A nanobody against a DUF4864 protein from Marinobacter mobilis

Target, a DUF4864 domain-containing protein: MPLARTLIPLLLVTTLLMPAGSRAEPSVGLVLPDRQAVHTQTSDFMARVASNQVEAAYQQLRPFLGVASEPFDQSAREADAYFQMVTGQVGQPLASVHLHSDGIGEHFYRETWLQKFNTAAIAWTLTFYRPHDDWKLVGVSYSTDLDALYQPQ

Starting nanobody: QVQLVESGGGLVQPGGSLRLSCAASGFTVSDSLLSWVRQAPGEGFEWVSSIKPDGSVKDGDSAKGRFTTSRDDAKNTLYLQMSNLQPEDTGVYYCATLSVLRDLSLKLSWGQGTQVTVSS

Here is the predicted structure of the unmutated complex.
């Protein structure tokens, strides 16, 4: 184990936990009934990320949470802090690109995206869960370790 | 290898001052963007400030008007001078740097952090 206990690259695998007796409230009129609706939201999220609007991107997805909002809000602040350092080091993002989607039956749906910079790249993963009829956001993460992207699924 | 060691934290009363240091090794501080980041108890990380190779500083909202970020290239050391500290400034302060690797991935490096506690 590296001394990374103090570190975090937050590979922000957000462990979004729903507290007992509390539920994420749906937004007014915002329901994700199918994967196309999910992909519209993930595309809007990644467009905001490509415009260096990371906190606004998180706020756009917040109404679809299937887990407690406080850990998500904390993850949004941490991502904003991290991307302040990234853009200071490597400049503004150039684009985002959808790489692939993956699923576990009709229960989980995950999209992997690449955020491109002139001299660096970051992978994003957005994970949704379908407890009943609608998709709920259960994870947003990013990784600076690109080796996993070369491995076939 | 890149190492960053923070020091200078401690217990201080509201309104007090502290100077944090970050000793760097394995790279030259004037070649990289260096940042201060903090984590309050039970909170996520908050960006405090950054200094670019050309010496320009960008401050986050928490630092404006109270904290000064500087760098001593001869000592390969980053500094954070904090003044008018308040209880909400309590947390662990880290210095951090990003390296761009040959495969275009990014490596974030930071140290163990230094505890700042502001309480009466």
């Amino acid at each position: 184990m590296p001394l990374a206990r103090t570190l975090i690259p937050l590979l922000l695998v957000t462990t979004l936990l729903m507290p007992a007796g509390s539920r994420a409230e749906p937004s007014v009129g915002l329901v994700l009934p199918d994967r196309q609706a999910v992909h519209t939201q993930t595309s809007d999220f990644m467009a905001r990320v490509a415009s260096n609007q990371v906190e606004a991107a998180y706020q756009q997805l917040r109404p679809f949470l299937g887990v407690a909002s406080e850990p998500f809000d904390q993850s949004a602040r941490e991502a904003d802090a991290y991307f302040q350092m990234v853009t200071g080091q490597v400049g503004q993002p150039l684009a985002s690109v959808h790489l692939h989607s993956d699923g576990i039956g009709e229960h989980f749906y995950r999209e992997t995206w690449l955020q491109k910079f002139n001299t660096a790249a970051i992978a994003w993963t957005l994970t949704f869960y379908r407890p009943h009829d609608d998709w709920k956001l259960v994870g947003v993460s990013y990784s600076t370790d690109l080796d996993a992207l070369y491995q076939p699924q | 290898q890149v190492q960053l060691v923070e020091s200078g934290g401690g217990l201080v009363q509201p309104g007090g001052s502290l100077r944090l240091s970050c000793a760097a090794s394995g790279f030259t501080v004037s070649d990289s963007l260096l940042s201060w980041v903090r984590q309050a108890p039970g909170e996520g990380f908050e960006w405090v400030s950054s200094i670019k190779p050309d010496g320009s500083v960008k401050d986050g909202d928490s630092a404006k008007g109270r904290f000064t970020t500087s760098r001593d290239d001869a000592k390969n050391t980053l500094y954070l001078q904090m003044s008018n500290l308040q209880p909400e400034d309590t947390g662990v302060y880290y210095c951090a740097t990003l390296s761009v690797l040959r495969d275009l991935s990014l490596k974030l490096s930071w140290g163990q952090g230094t505890q700042v506690t502001v309480s009466s």

The site combined a helical stretch of the target, including Tyr82, Met85, Val86 and Gln89, with neighbouring strands and loops at Thr119 to Ile122 and Thr144 to Leu146. The nanobody met the helix with CDR1, CDR3 and framework residues, and CDR3 also reached the strands and loops. Numbering is sequential along each chain, not by an antibody scheme, and all mutations are in the binder. Every structure and binding outcome here came from prediction, not experiment.

1. Carrying S32Y and L108Y, the binder was predicted to bind far more weakly than the starting design. Ser32 had only grazed target Gln89, while Leu108 had rested on target Tyr82 and Met85. A bulky, polar-tipped ring may have fitted that hydrophobic patch poorly, but the variant could not be placed reliably, and either tyrosine could have been responsible.

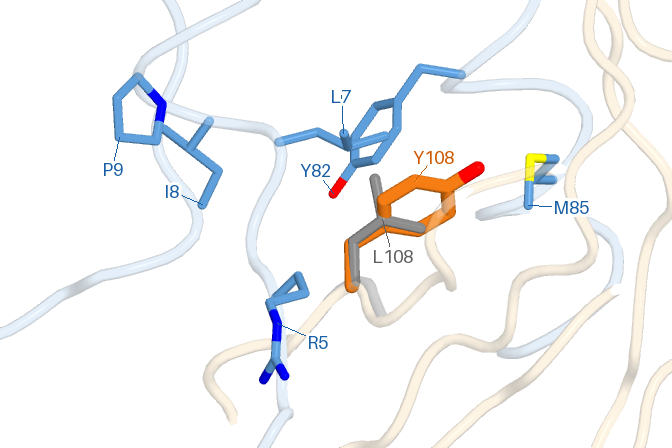
L108Y near target Tyr82 and Met85, with the old side chain gray, the new one orange and target residues blue. Each close-up shows one of several predicted models, with close polar atoms joined by dashes; the text goes by what most predictions agree on, which may be fewer bonds.

2. With L33Y and L104G present, the binder's predicted hold loosened greatly relative to the best design so far. Leu33 had lain against target Gly88 and Gln89. Leu104 had covered target Thr119 and Ala120 while hydrogen bonding, backbone to backbone, with Ala121. No dependable complex emerged, perhaps because glycine offers no side chain for packing and makes a loop more flexible.

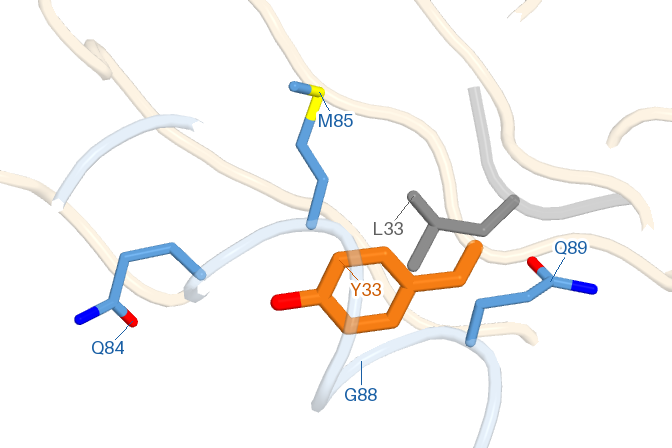
L33Y beside target Met85, Gly88 and Gln89.

3. In predicted binding, L98V and S105P made the binder far inferior to the best design so far. Leu98 had spanned target Tyr82, Met85, Val86 and Gln89, and Ser105 had touched target Leu146. The new arrangement was uncertain, but valine has less reach, and proline could have distorted the backbone beside the bond to target Ala121.

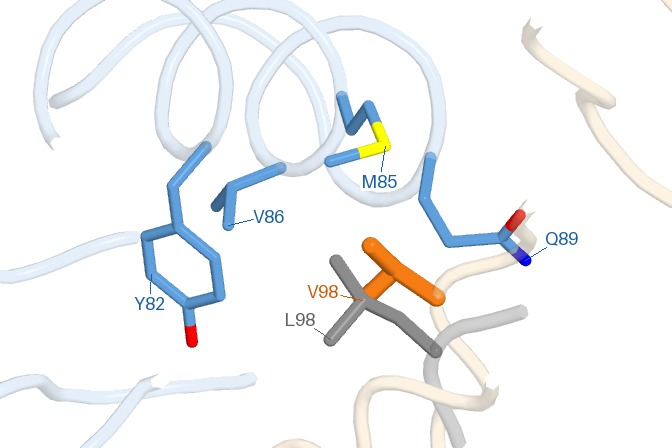
L98V among target Tyr82, Met85, Val86 and Gln89.

4. Carrying L33A, S35Y and V100L, the binder was severely impaired in modelled binding. The original residues had touched target Gly88 and Gln89, Met85, and Thr119, respectively. Alanine may have left a gap and tyrosine may have crowded Met85, though without a trustworthy structure neither idea could be checked.

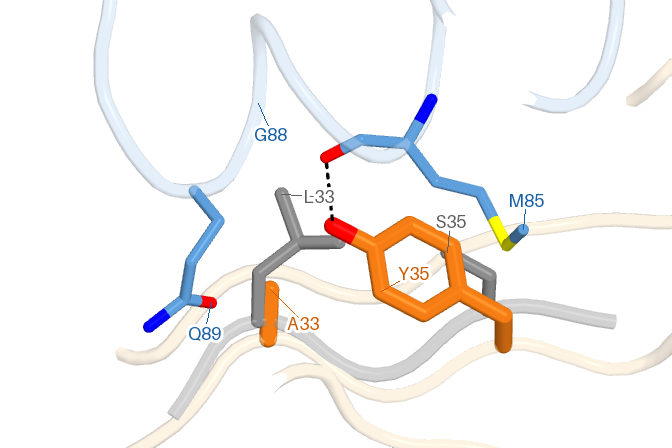
L33A and S35Y near target Met85, Gly88 and Gln89.

5. With S105T and L106V in place, the hold on the target was expected to loosen. Next to Ser105, Leu106 had nestled among target Val86, Ala120, Ile122 and Thr144, its backbone hydrogen bonding to Thr144. The variant's position was unresolved. Both replacements branch close to the backbone, and valine may have been too short for this hydrophobic recess.

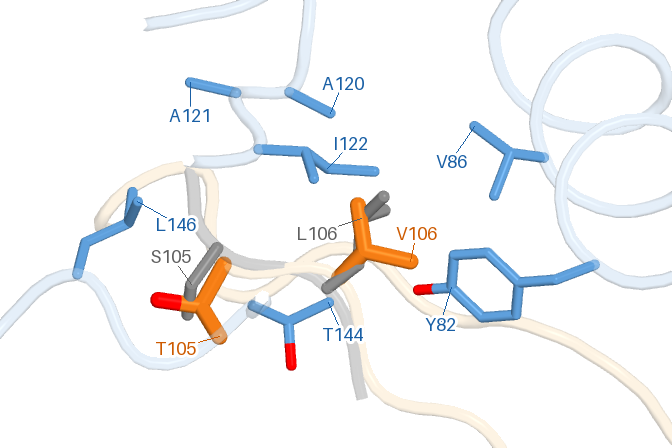
L106V and S105T near target Val86, Ile122, Thr144 and Leu146.

6. For computed binding, L33Y, V57T and L104G left the binder far behind the best design so far. This repeated round 2 with an added change at Val57, which had no lasting contact with the target. Again no credible complex formed, so threonine did not make up for replacing the two interface leucines.

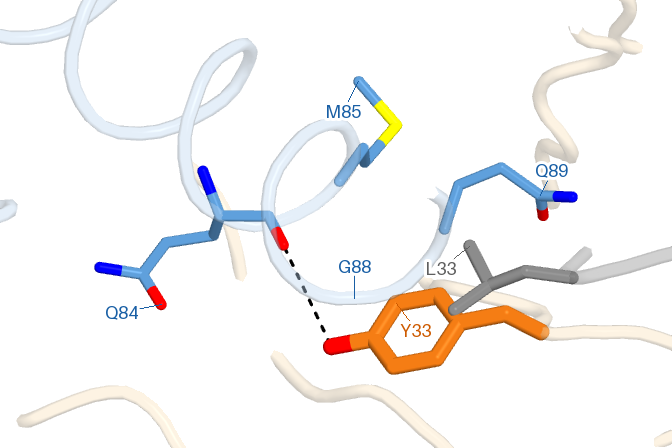
L33Y with target Gln84, Met85, Gly88 and Gln89.

7. Carrying D103Y, L104V and S105G, the binder was predicted to be greatly impaired. Asp103 had sat near target Asp147, so removing its charge should have eased repulsion. However, the smaller residues at 104 and 105 may have given up packing on target Thr119, Ala120 and Leu146. The model settled on no clear placement, and the starting design remained the best so far.

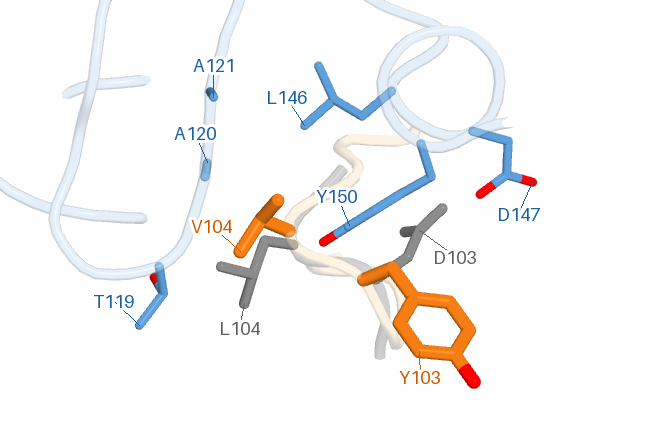
L104V and D103Y near target Thr119, Ala120 and Asp147.

8. With K58E and S105Q present, the predicted hold tightened. Lys58 had brushed target Gln84, whereas Glu58 made no consistent contact. Gln105 kept serine's contact with target Leu146, added packing on Asp145 and hydrogen bonded to the Leu146 backbone. The longer amide side chain was the likelier source of the gain, although it was not tested alone. Both mutations were carried forward.

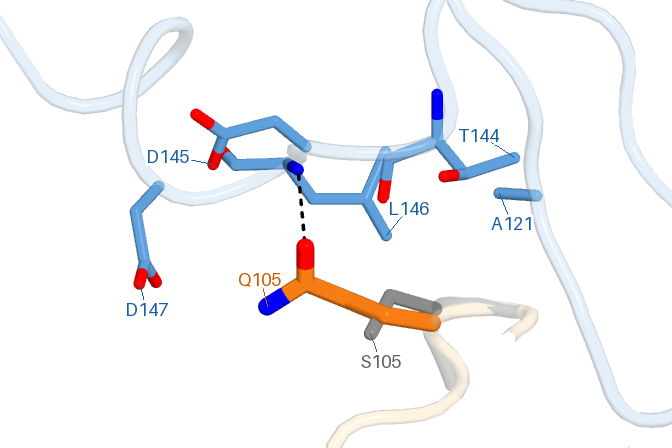
S105Q beside target Asp145, Leu146 and Asp147.

9. In modelled binding, L98R and L104S made the binder much inferior to the new best design so far. Arginine put a charge where leucine had met the largely hydrophobic target Tyr82, Met85 and Val86. Serine offered little to cover target Thr119 and Ala120. Either could have been costly, and the variant had no reliable binding position.

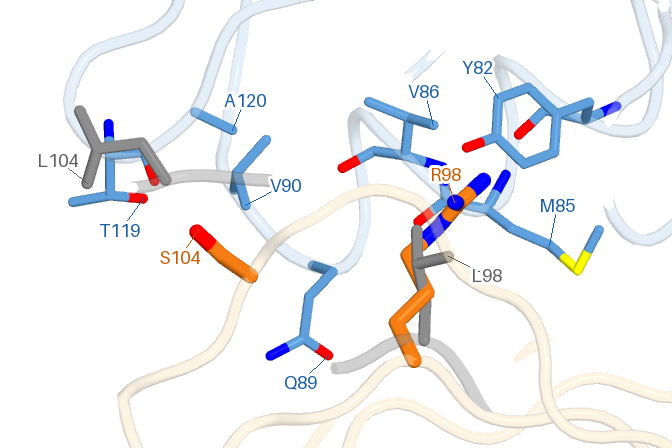
L98R and L104S near target Met85, Val86, Thr119 and Ala120, with the variant laid onto the earlier design's pose.

10. Carrying K52R, S99R and L104Y, the binder improved in predicted binding. Arg52 only skimmed target Gly88, as lysine had, and position 99 still lacked a stable contact. Tyr104 preserved the packing on target Thr119 and Ala120 and the backbone bond to Ala121. Its broad ring may have covered that surface better, but the unchanged contacts did not explain the gain. All three mutations were kept.

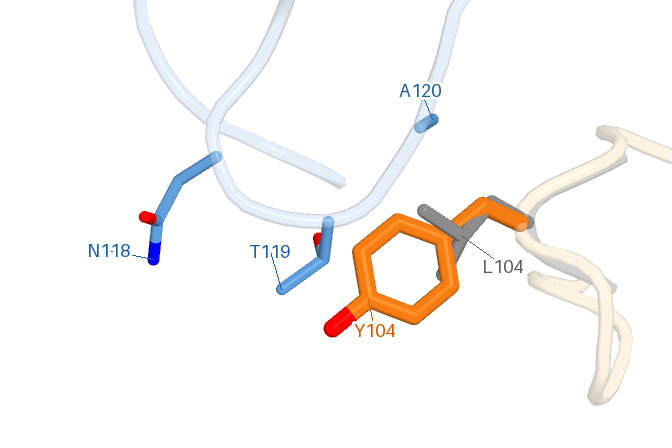
L104Y against target Asn118, Thr119 and Ala120.

11. With L33F and Y104W in place, the computed hold stayed about the same. Phe33 covered target Met85, Gly88 and Gln89, as Leu33 had by then. The backbone hydrogen bond from position 33 to Gln89 disappeared, while binder Leu98 gained one. Trp104 reproduced tyrosine's contacts. Both positions evidently had room for larger rings, but the pair was not adopted.

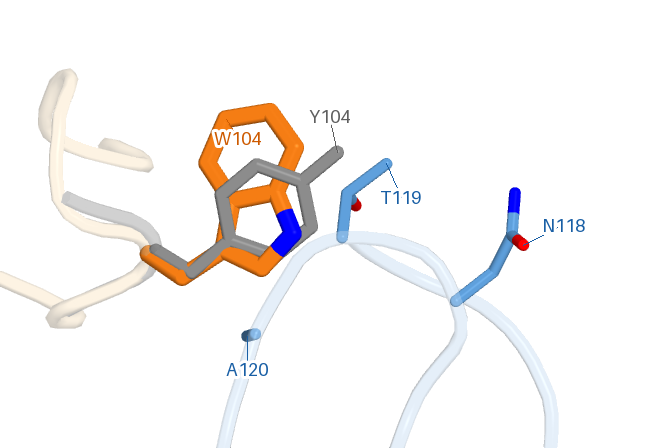
Y104W against target Asn118, Thr119 and Ala120.

12. For predicted binding, Y104F, L106G and S109K made the binder far inferior to the best design so far. Phenylalanine retained a ring at 104, and Ser109 had made no regular contact. Losing the Leu106 side chain from among target Val86, Ala120 and Ile122 therefore seemed the likeliest cause, in line with round 5, though no secure structure confirmed it.

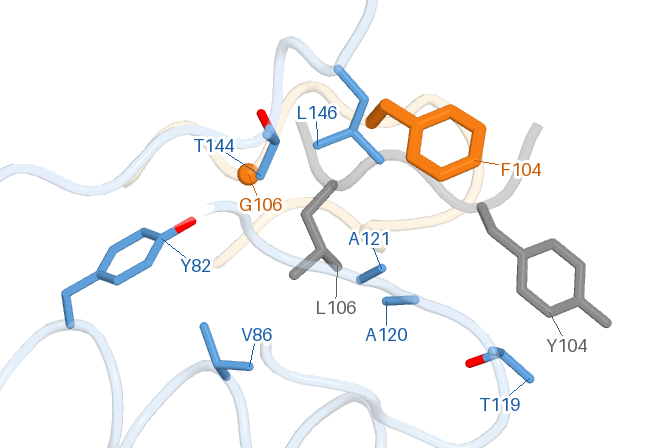
L106G and Y104F near target Val86, Thr119, Ala120 and Thr144.

13. Carrying L33F and D103G, the binder was predicted to bind better. Gly103 only lightly touched target Leu146, but it removed the negative charge beside target Asp147. Phe33 packed as in round 11, and the backbone bond to target Gln89 again passed to binder Leu98, which lost contact with target Tyr82. Binder Arg52 gained a hydrogen bond to the target Gly88 backbone. Since L33F had brought no net gain alongside Y104W, relief of repulsion was a plausible explanation. Both mutations joined the best design so far.

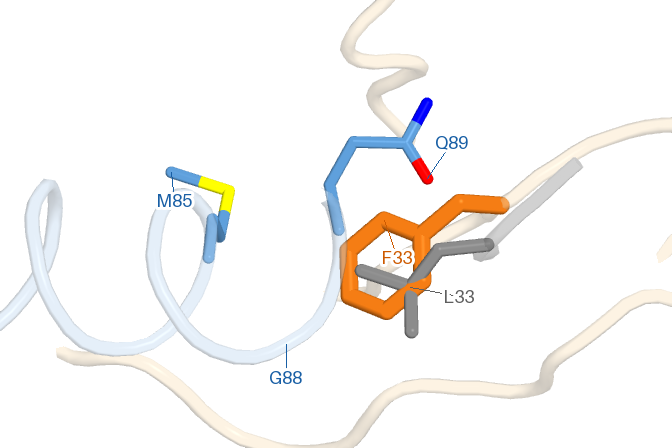
L33F over target Met85, Gly88 and Gln89.

14. With F33M, S35Q and L98Y present, the modelled hold loosened sharply. All three original residues had touched target Met85. Trading a flat ring for a flexible chain while enlarging the other two may have spoiled their shared fit around it, but the variant could not be positioned with confidence.

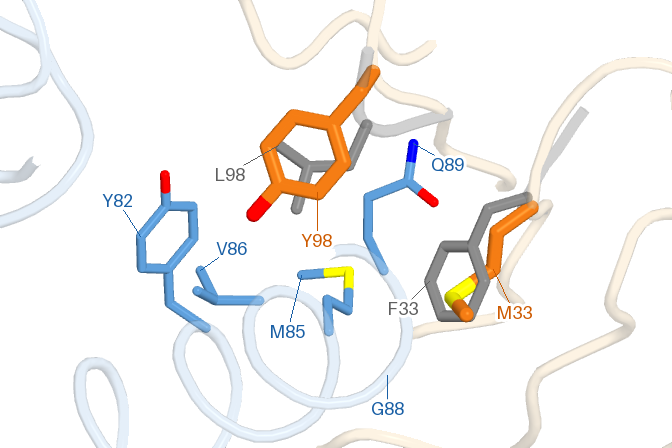
L98Y and F33M near target Met85, Val86 and Gln89, with the variant laid onto the earlier design's pose.

15. In computed binding, Y104G and Q105S left the binder far below the best design so far. Gly104 kept the backbone bond to target Ala121 but lost the packing on Thr119 and Ala120. Ser105 hydrogen bonded to the backbones of target Thr144 and Leu146, yet no longer packed on Leu146. Binder Arg52 lost its bond to target Gly88, and new packing by binder Leu98, Val100 and Leu108 did not compensate. Hydrogen bonds here apparently could not replace side-chain coverage.

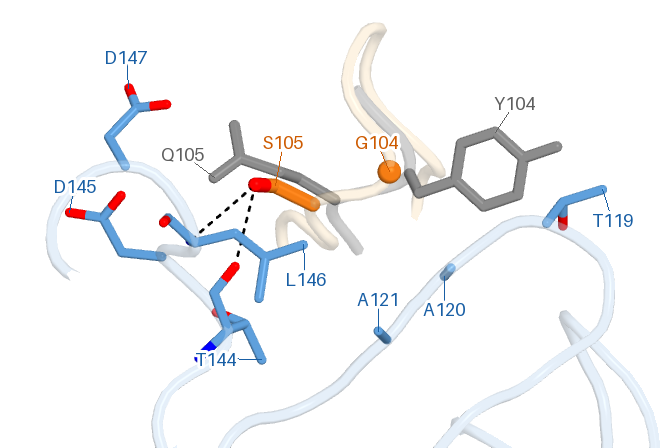
Y104G and Q105S near target Thr119, Ala120, Thr144 and Leu146.

16. Carrying F33Y and R99S, the binder was impaired in predicted binding. Tyr33 covered the same target residues as phenylalanine, and Ser99 gave up arginine's faint contact with target Gln89. Binder Arg52 and Leu98 lost their hydrogen bonds to target Gly88 and Gln89, although binder Glu58 gained one to target Gln84. Either the added hydroxyl or the missing arginine may have unsettled this edge of the helix.

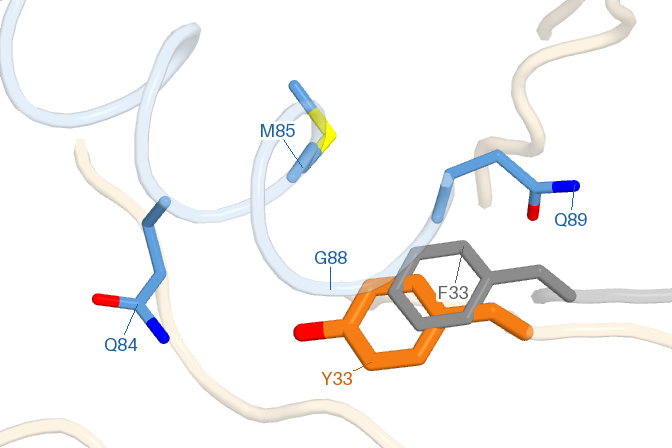
F33Y beside target Gln84, Met85, Gly88 and Gln89.

17. With L98I, Y104F and L108S in place, the hold was expected to weaken. Ile98 added contact with target Tyr82 but lacked the backbone bond to Gln89, and Phe104 matched tyrosine's contacts. Ser108 left target Tyr82 and Met85, only grazing Thr6 and Leu7. Binder Trp110 picked up target Met85, while binder Arg52 lost its bond to target Gly88. Reduced hydrophobic cover and the missing bonds probably contributed.

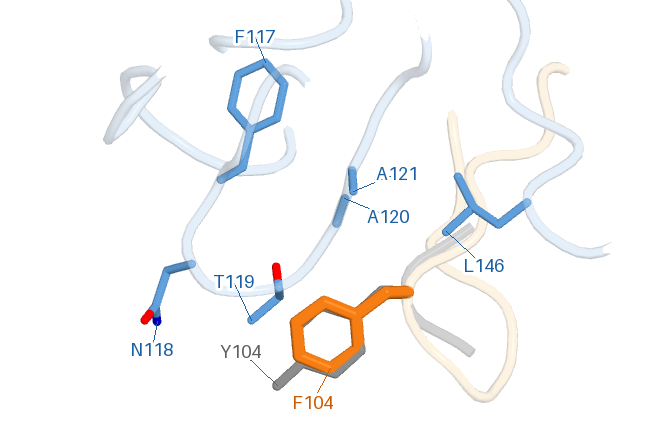
Y104F near target Asn118, Thr119, Ala120 and Ala121.

18. For predicted binding, S35N, L98F and L108I made the binder inferior to the best design so far. Asn35 still touched target Met85. Phe98 reached target Tyr82 but lost the backbone bond to Gln89, and Ile108 kept Tyr82 while releasing Met85. Binder Val100 gained packing on target Thr119. The new side chains stayed at the interface, but their shapes seemingly suited the helix less well.

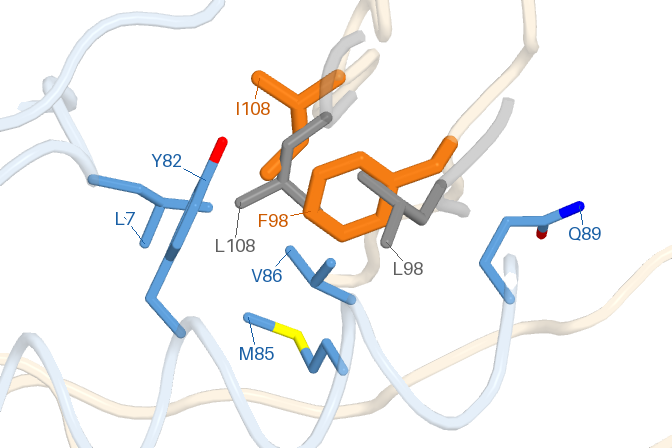
L98F and L108I near target Tyr82, Met85, Val86 and Gln89.

The best design overall came from round 13 and carried L33F, K52R, K58E, S99R, D103G, L104Y and S105Q. Its interface was modelled with confidence, and it was predicted to bind far better than the start.

Final nanobody: QVQLVESGGGLVQPGGSLRLSCAASGFTVSDSFLSWVRQAPGEGFEWVSSIRPDGSVEDGDSAKGRFTTSRDDAKNTLYLQMSNLQPEDTGVYYCATLRVLRGYQLKLSWGQGTQVTVSS

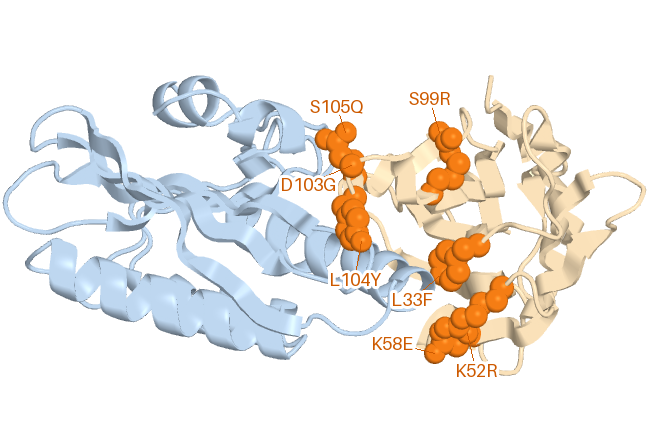
The final complex, with the target pale blue, the binder pale orange and side chains that differ from the start as orange spheres.

Because mutations always came in groups, the preferences at single positions are inferences. On the target helix, the predictions favored close, mostly hydrophobic packing around Met85: binder Phe33 or Leu33, a small Ser35, and leucines at 98 and 108, supported by framework Val37, Phe45 and Trp47. The best design also hydrogen bonded through its Arg52 to target Gly88 and through its Leu98 backbone to target Gln89.

Along the strands and loops, the predictions favored Leu106 in the recess by target Val86 and Ile122, a large side chain such as tyrosine at 104 over target Thr119 and Ala120, and Gln105 against target Leu146, with the backbone paired to target Ala121. They argued against small residues at 104 or 106, larger ones at 35, tyrosine at 33, the tested replacements for Leu98 and Leu108 and, more tentatively, a negative charge at 103 facing target Asp147.